The target was the acyl carrier protein of Streptococcus.

Target sequence: MIFNKMAEVVRGQVKNPDLTLTTSMDIQKDLGLDSIELVELIIDLEEAFQLSIPDEDVEDLASLGELADYLNNRIN

Starting minibinder sequence: SRFFENAENSTQKAFVRAGRRYARKYFGVELKEVRDNASITERDGKLIIDVRHEGHLLRLILDLKTMIVTVLFDGKVVDRFKLQVN

Here is the predicted structure of the unmutated complex.
């Protein structure tokens, strides 16, 4: 499932490995990631999903649910 | 809403990939292993990655006008190259 695969990548960046990730969580506000960690997250997602993720595709994504939907659309 | 407020995402990604390479080269670590002591900031038309590990400082400075990266280890320039943005 795309959300679970995305969540595994996100968990590799967050400090709390037991954090339950939900679709409503805000990528910038709820994950406790600083700016370098957010950039690393995007890099890790590109590698995990074998995608190039252009700036314009993700500028408006706020939540983990939106990000998962985006990734799902890119691979299906 | 934007993930990044300063430089374009593609430029930030390329620059962070460079940071990963130099952290491995000079410290033998993945950047995420030292993330509490790593930062990226924007100042005066430059992006700056600092990585502090074991009492040393690795700094990368990207000039956004020239796209030249200068790499410093403990304040000494150890490399300089033009950033490739893919």
């Amino acid at each position: 499932m795309i959300f679970n695969k995305m969540a595994e990548v996100v968990r590799g960046q967050v400090k709390n490995p037991d954090l339950t990730l939900t679709t409503s969580m805000d990528i910038q506000k709820d994950l406790g990631l600083d700016s370098i960690e957010l950039v690393e997250l995007i890099i890790d997602l590109e590698e995990a999903f074998q995608l190039s993720i252009p700036d314009e595709d993700v500028e408006d994504l706020a939540s983990l649910g939106e990000l998962a939907d985006y990734l799902n659309n890119r691979i299906n | 809403s934007r993930f990044f407020e300063n430089a374009e995402n593609s430029t930030q990604k390329a620059f962070v990939r460079a940071g990963r390479r130099y952290a491995r080269k000079y410290f033998g670590v993945e950047l995420k292993e030292v993330r509490d002591n790593a930062s990226i900031t924007e100042r005066d038309g430059k992006l700056i990655i600092d990585v502090r590990h074991e009492g040393h400082l690795l700094r990368l400075i990207l000039d956004l006008k020239t796209m030249i990266v200068t790499v410093l280890f403990d304040g000494k320039v150890v490399d300089r190259f033009k950033l490739q943005v893919n």

All structures described here, and every gain, loss or lack of change, were estimated by computation and not measured.

The first variant, K32Y in a binder loop, was computed to be unfavorable relative to the starting design, which served as the reference until a variant bettered it. Neither could be placed reliably on the target, so no contact accounted for the cost of exchanging a positive charge for an aromatic ring.

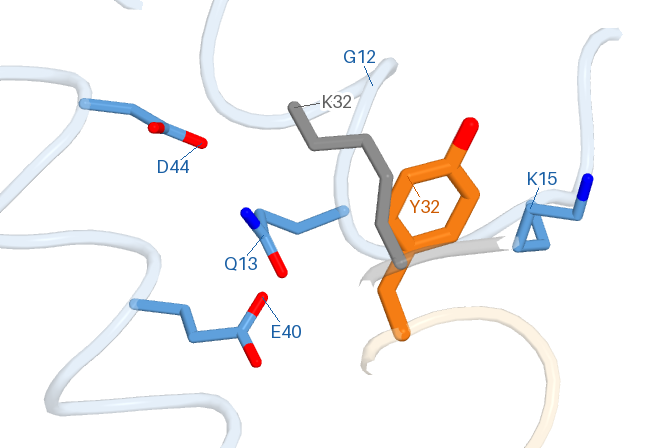
Binder swap K32Y, with the old side chain in gray, the new one in orange, and target residues including Q13, E40 and D44 in blue. Throughout, dashed lines are the polar contacts of just the one model drawn; a bond that most other predictions lack is treated as absent in the text.

S1L, at the binder's N terminus, was computed to be neutral and was not kept. The binding mode was as uncertain with the hydrophobic leucine as with the small, polar serine.

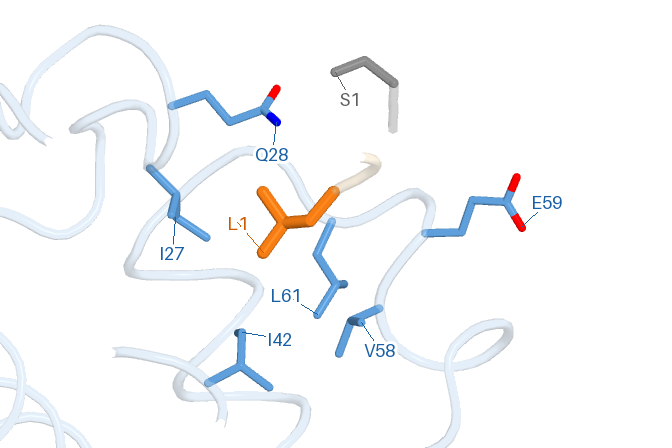
S1L with target Q28, V58 and E59, the old binder overlaid on the new pose.

In the binder's first helix, V16W was computed to be unfavorable. Tryptophan may have been too bulky to replace valine, although no trustworthy complex was available to show this.

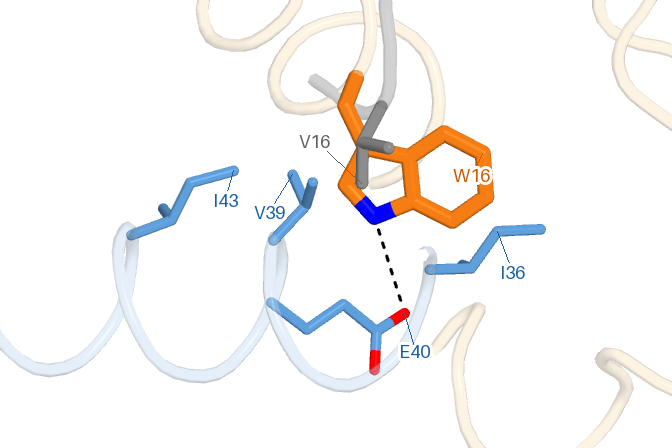
V16W with target I36, V39, E40 and I43.

The loop swap R35Q made no appreciable computed difference, and arginine was retained. Glutamine removed a positive charge while remaining able to form hydrogen bonds, and the binder's placement stayed unresolved.

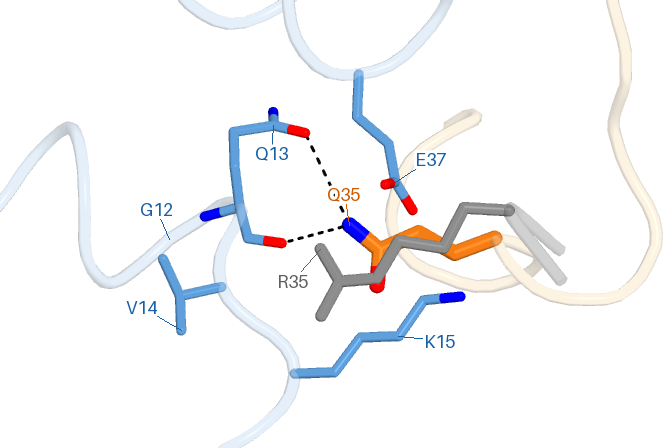
R35Q with target Q13, V14, K15 and E37.

K32L, in a binder loop, was computed to be unfavorable. Contacts again could not be assigned, but an aromatic and an aliphatic replacement had now both fared poorly, suggesting that lysine's charge was useful against this acidic target.

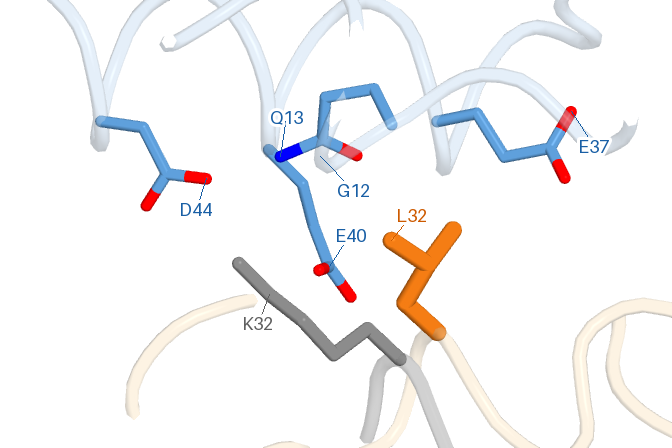
K32L with target Q13, E37, E40 and D44.

At the neighboring loop position, the computed effect of L31K was unfavorable. The models were too uncertain to say why, though extra positive charge evidently did not help everywhere.

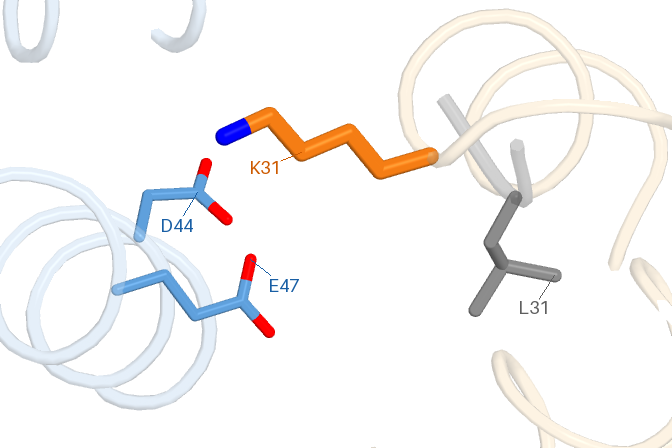
L31K with target D44 and E47, the old binder superimposed on the new pose.

R17H, in the first helix, was computed to be unfavorable. Histidine is shorter than arginine and mostly uncharged at neutral pH, so lost reach or charge was a possible cause, unconfirmed by any dependable pose.

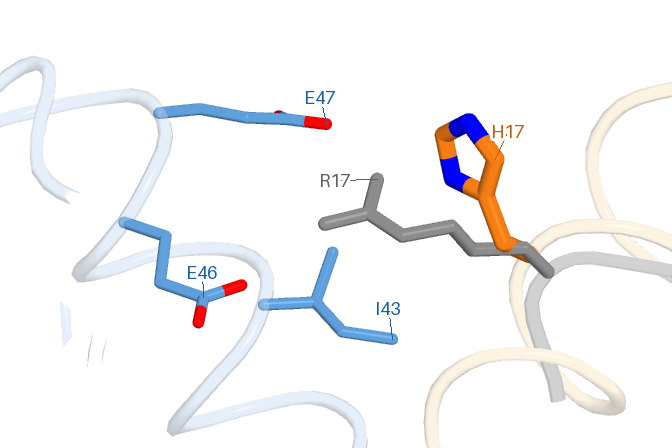
R17H with target I43, E46 and E47.

One helical turn farther along, R20Y also had an unfavorable computed effect. It too gave up a long, basic side chain, but the interface remained too poorly defined to identify a lost partner.

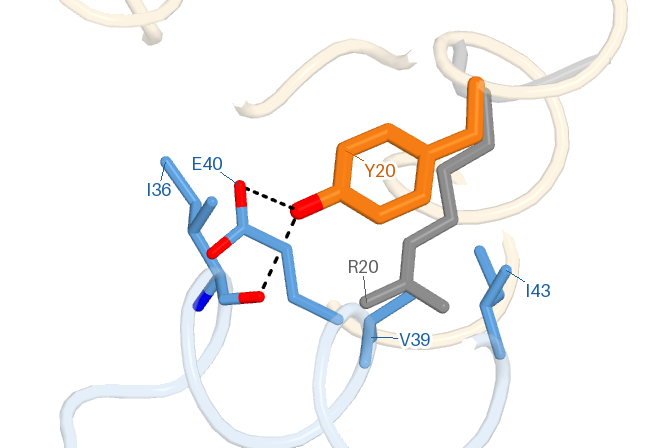
R20Y with target V39, E40 and I43, the old binder overlaid on the new pose.

Pairing R17K in the first helix with I49L in the second strand was computed to be neutral, and the reference stood. Both swaps were conservative, one preserving charge and the other hydrophobicity, and the docking remained ambiguous.

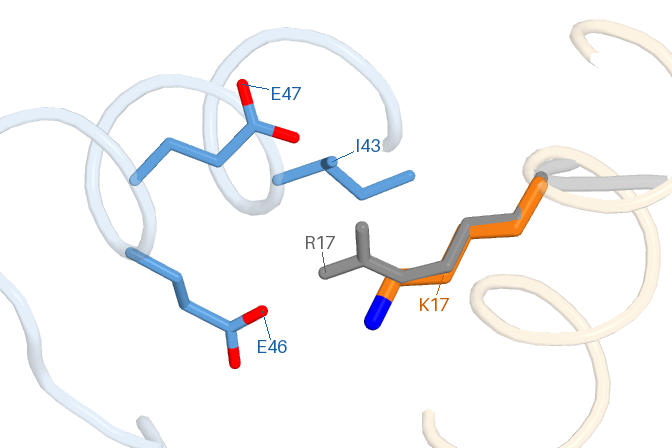
R17K with target I43, E46 and E47.

A38W, in the first strand, left the computed outcome essentially unchanged and was set aside. Whether the much larger side chain reached the target could not be established.

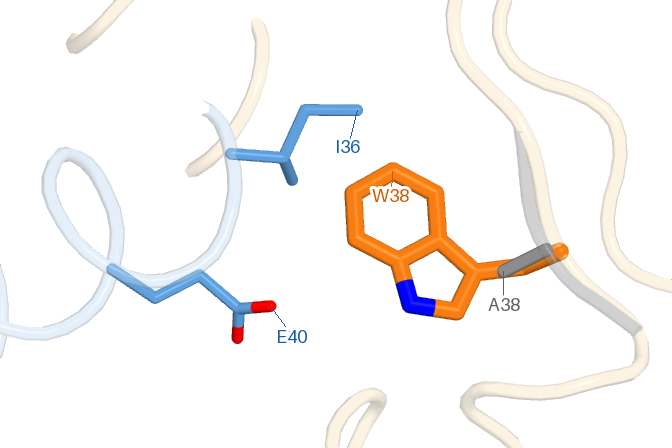
A38W with target I36 and E40, the old binder superimposed on the new pose.

E8S, in the loop preceding the first helix, was computed to be favorable, and this variant became the reference. The binder now adopted a well-defined pose, in which its S8 only grazed target D55. Since serine contributed so little contact, the gain probably came from removing a glutamate that would have been repelled by that aspartate.

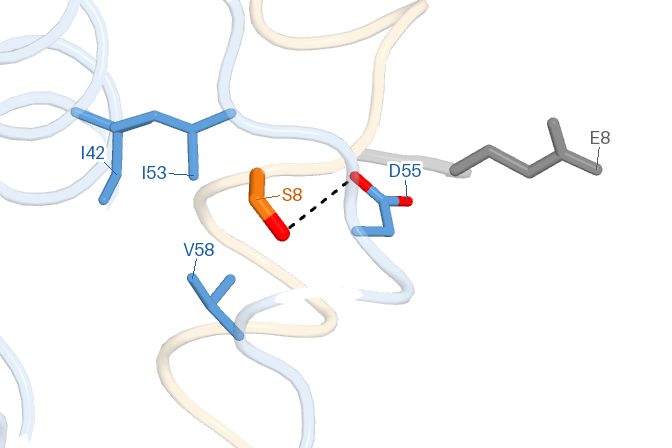
E8S with target I53, D55 and V58, the old binder overlaid on the new pose.

On this background, K13A in the first helix was computed to be strongly unfavorable. Binder K13 had rested against target I43, formed a salt bridge with E46 and donated a hydrogen bond to the backbone of I53. With alanine, the binder could no longer be positioned reliably. Lysine appeared to suit this site because its hydrocarbon stem could cover a nonpolar surface while its charged tip reached polar partners.

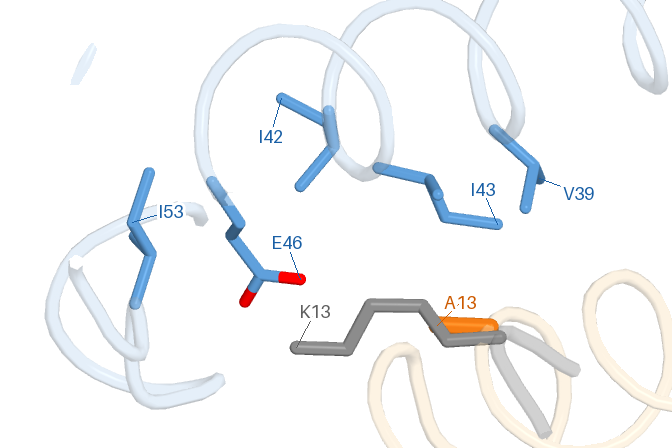
K13A with target I43, E46 and I53.

Together, the first-helix swaps N9L and R17K were computed to be strongly favorable, and both joined E8S in the reference. Binder L9 kept the backbone hydrogen bond that asparagine had made to target D55 and added packing against D55 and V58. Binder K17 still lay against target I43 but lacked arginine's salt bridges to E46 and E47. The added nonpolar contact at position 9 seemed the likelier source of the gain, although this variant alone did not separate the swaps.

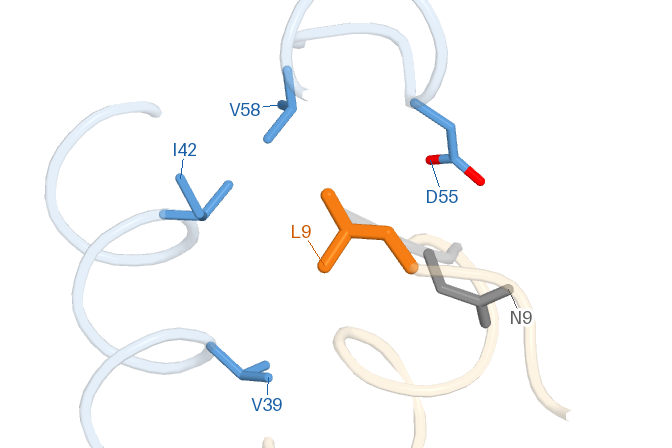
N9L with target V39, I42, D55 and V58.

A variant combining R20H in the first helix with K32H in a loop was computed to be highly unfavorable. Binder R20 had formed salt bridges with target E40, D44 and E47 while leaning on I43, and binder K32 had also paired with D44. Each histidine merely brushed target E40. Elsewhere, binder L31 lost its contact with E40, and binder R35 gained a hydrogen bond to target Q13. Short, largely neutral rings presumably could not satisfy this cluster of carboxylates, though the share of each swap was unknown.

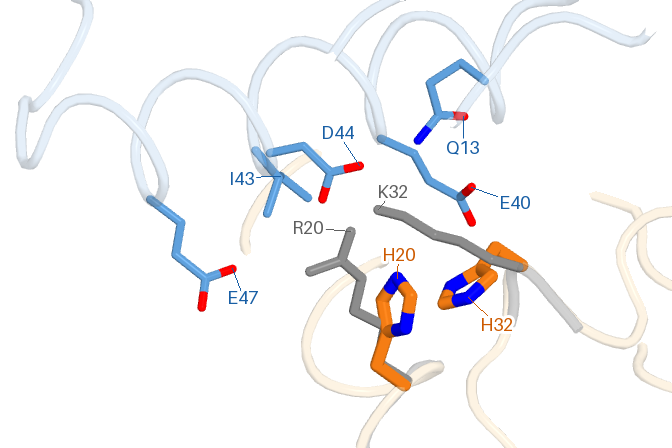
R20H and K32H with target E40, I43, D44 and E47.

The reversion K17R, in the first helix, was computed to be neutral, so lysine stayed. Arginine preserved the contact with target I43 and added a salt bridge to E46, to no evident benefit. Either long, basic residue therefore served here, which pointed to N9L as the cause of the earlier gain.

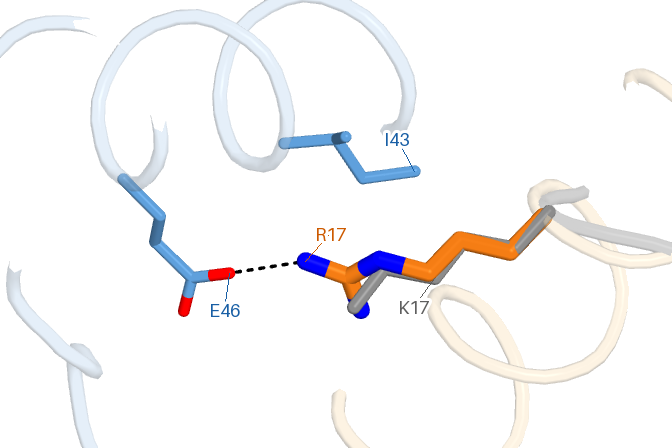
K17R with target I43 and E46.

For L9R with R20Y, both in the first helix, the computed result was strongly unfavorable. Binder R9 contacted target V39 and formed a salt bridge with D55, but leucine's packing against V58 and backbone hydrogen bond to D55 were gone. Binder Y20 kept the contact with target I43 and none of the salt bridges. The pose shifted, and although binder K17 gained a salt bridge to target E46, binder F4 left target S35 and binder S10 lost its hydrogen bonds to D55. Either swap could have driven this disruption, which the new charge pairs did not offset.

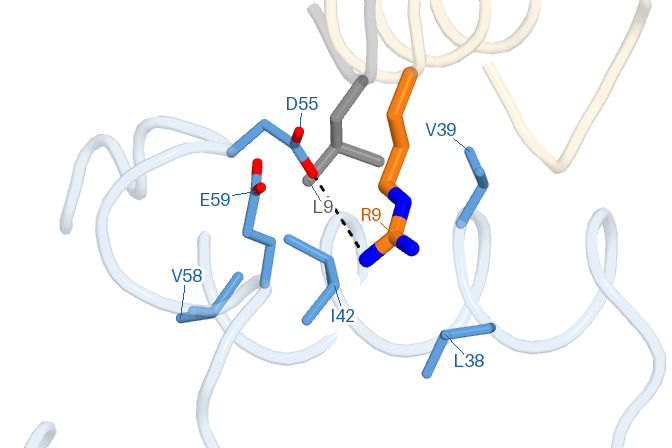
L9R with target V39, D55 and V58.

I40M, in the first strand, was computed to be favorable and was carried into the reference. Isoleucine had touched target S35 and I36, whereas methionine touched only I36. The additions lay elsewhere: binder R2 gained a backbone hydrogen bond to target S35 and packing against L38, and binder K13 met target V39. The flexible, unbranched methionine may have let the surrounding interface settle more closely.

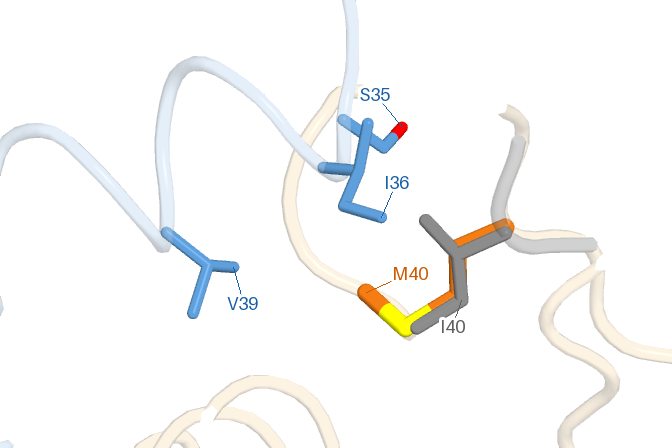
I40M with target S35, I36 and V39.

The strand swaps A38E and I49M were jointly computed to be unfavorable. Binder A38 had made only glancing contact with target D34 and I36. Glutamate packed against I36 but brought its negative charge close to target D34, E37 and E40, while binder M49 retained little of isoleucine's contact with I36. Binder V16 moved from target I36 to E40, binder F3 and R35 lost packing against target Q28 and Q13, respectively, and binder R2 gained a hydrogen bond to the backbone of target L61. Charge repulsion and looser packing were both plausible causes.

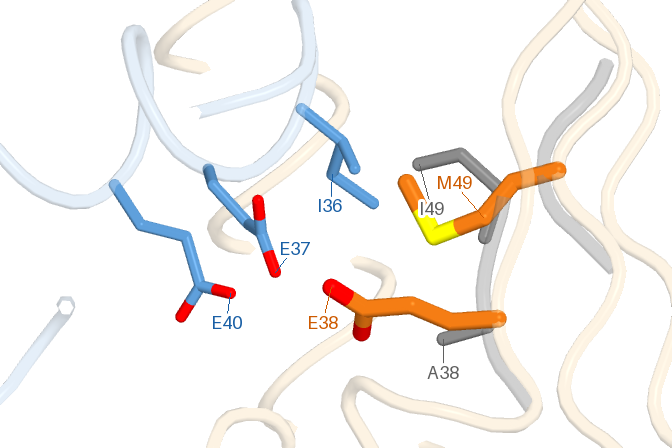
A38E and I49M with target I36, E37 and E40.

Combining Q12Y in the first helix with L31N in a loop gave an unfavorable computed outcome. Tyrosine lay against target V39 as glutamine had, but asparagine made no lasting contact where leucine had rested on target E40. The binder's N terminus also rearranged: S1 and R2 formed hydrogen bonds to target E59, and R2 another to the backbone of target L61, while R2 released target S35 and L38 and binder F3 left target V39. A preference for leucine at position 31 would agree with L31K, although Q12Y could not be excluded.

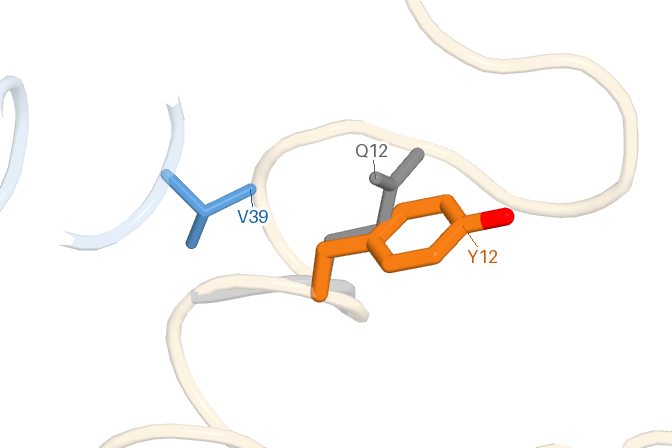
Q12Y with target V39.

The best design overall carried E8S, N9L, R17K and I40M. It was computed to be far more favorable than the start, and its interface was predicted with confidence.

Final sequence: SRFFENASLSTQKAFVKAGRRYARKYFGVELKEVRDNASMTERDGKLIIDVRHEGHLLRLILDLKTMIVTVLFDGKVVDRFKLQVN

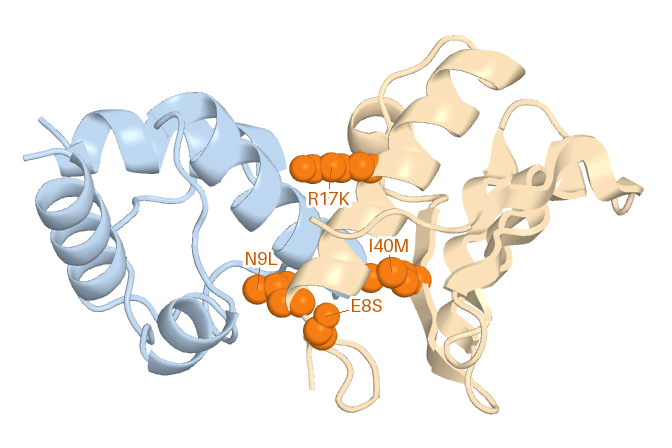
The final complex, with the target in pale blue, the binder in pale orange and the side chains that differ from the start as orange spheres.

Taken together, the predictions favored a binder that covered the target's nonpolar I36, L38, V39, I43 and V58 and met the adjacent carboxylates with long, basic side chains. The binder's first helix carried much of this interface. K13 engaged target E46 and the I53 backbone, R20 spanned target E40, D44 and E47, and position 17 accepted lysine or arginine. Leucine was preferred at binder position 9, beside the hydrogen bonds from S10 to target D55, while binder Q12 and V16 covered target V39. Outside the helix, the binder's R2, F3 and F4 lay around target Q28, S35 and L38, its hydrophobic M40 and I49 met target I36, and its L31 rested on target E40. Binder R35 paired with target E37, although glutamine had been tolerated there in the starting design.

The predictions disfavored glutamate at binder position 8 and possibly at 38, both near target carboxylates, as well as tryptophan at 16 and polar replacements for L31. They also argued against giving up the basic side chains at binder positions 13, 17, 20 and 32, even though K32 made no steady contact in the final model.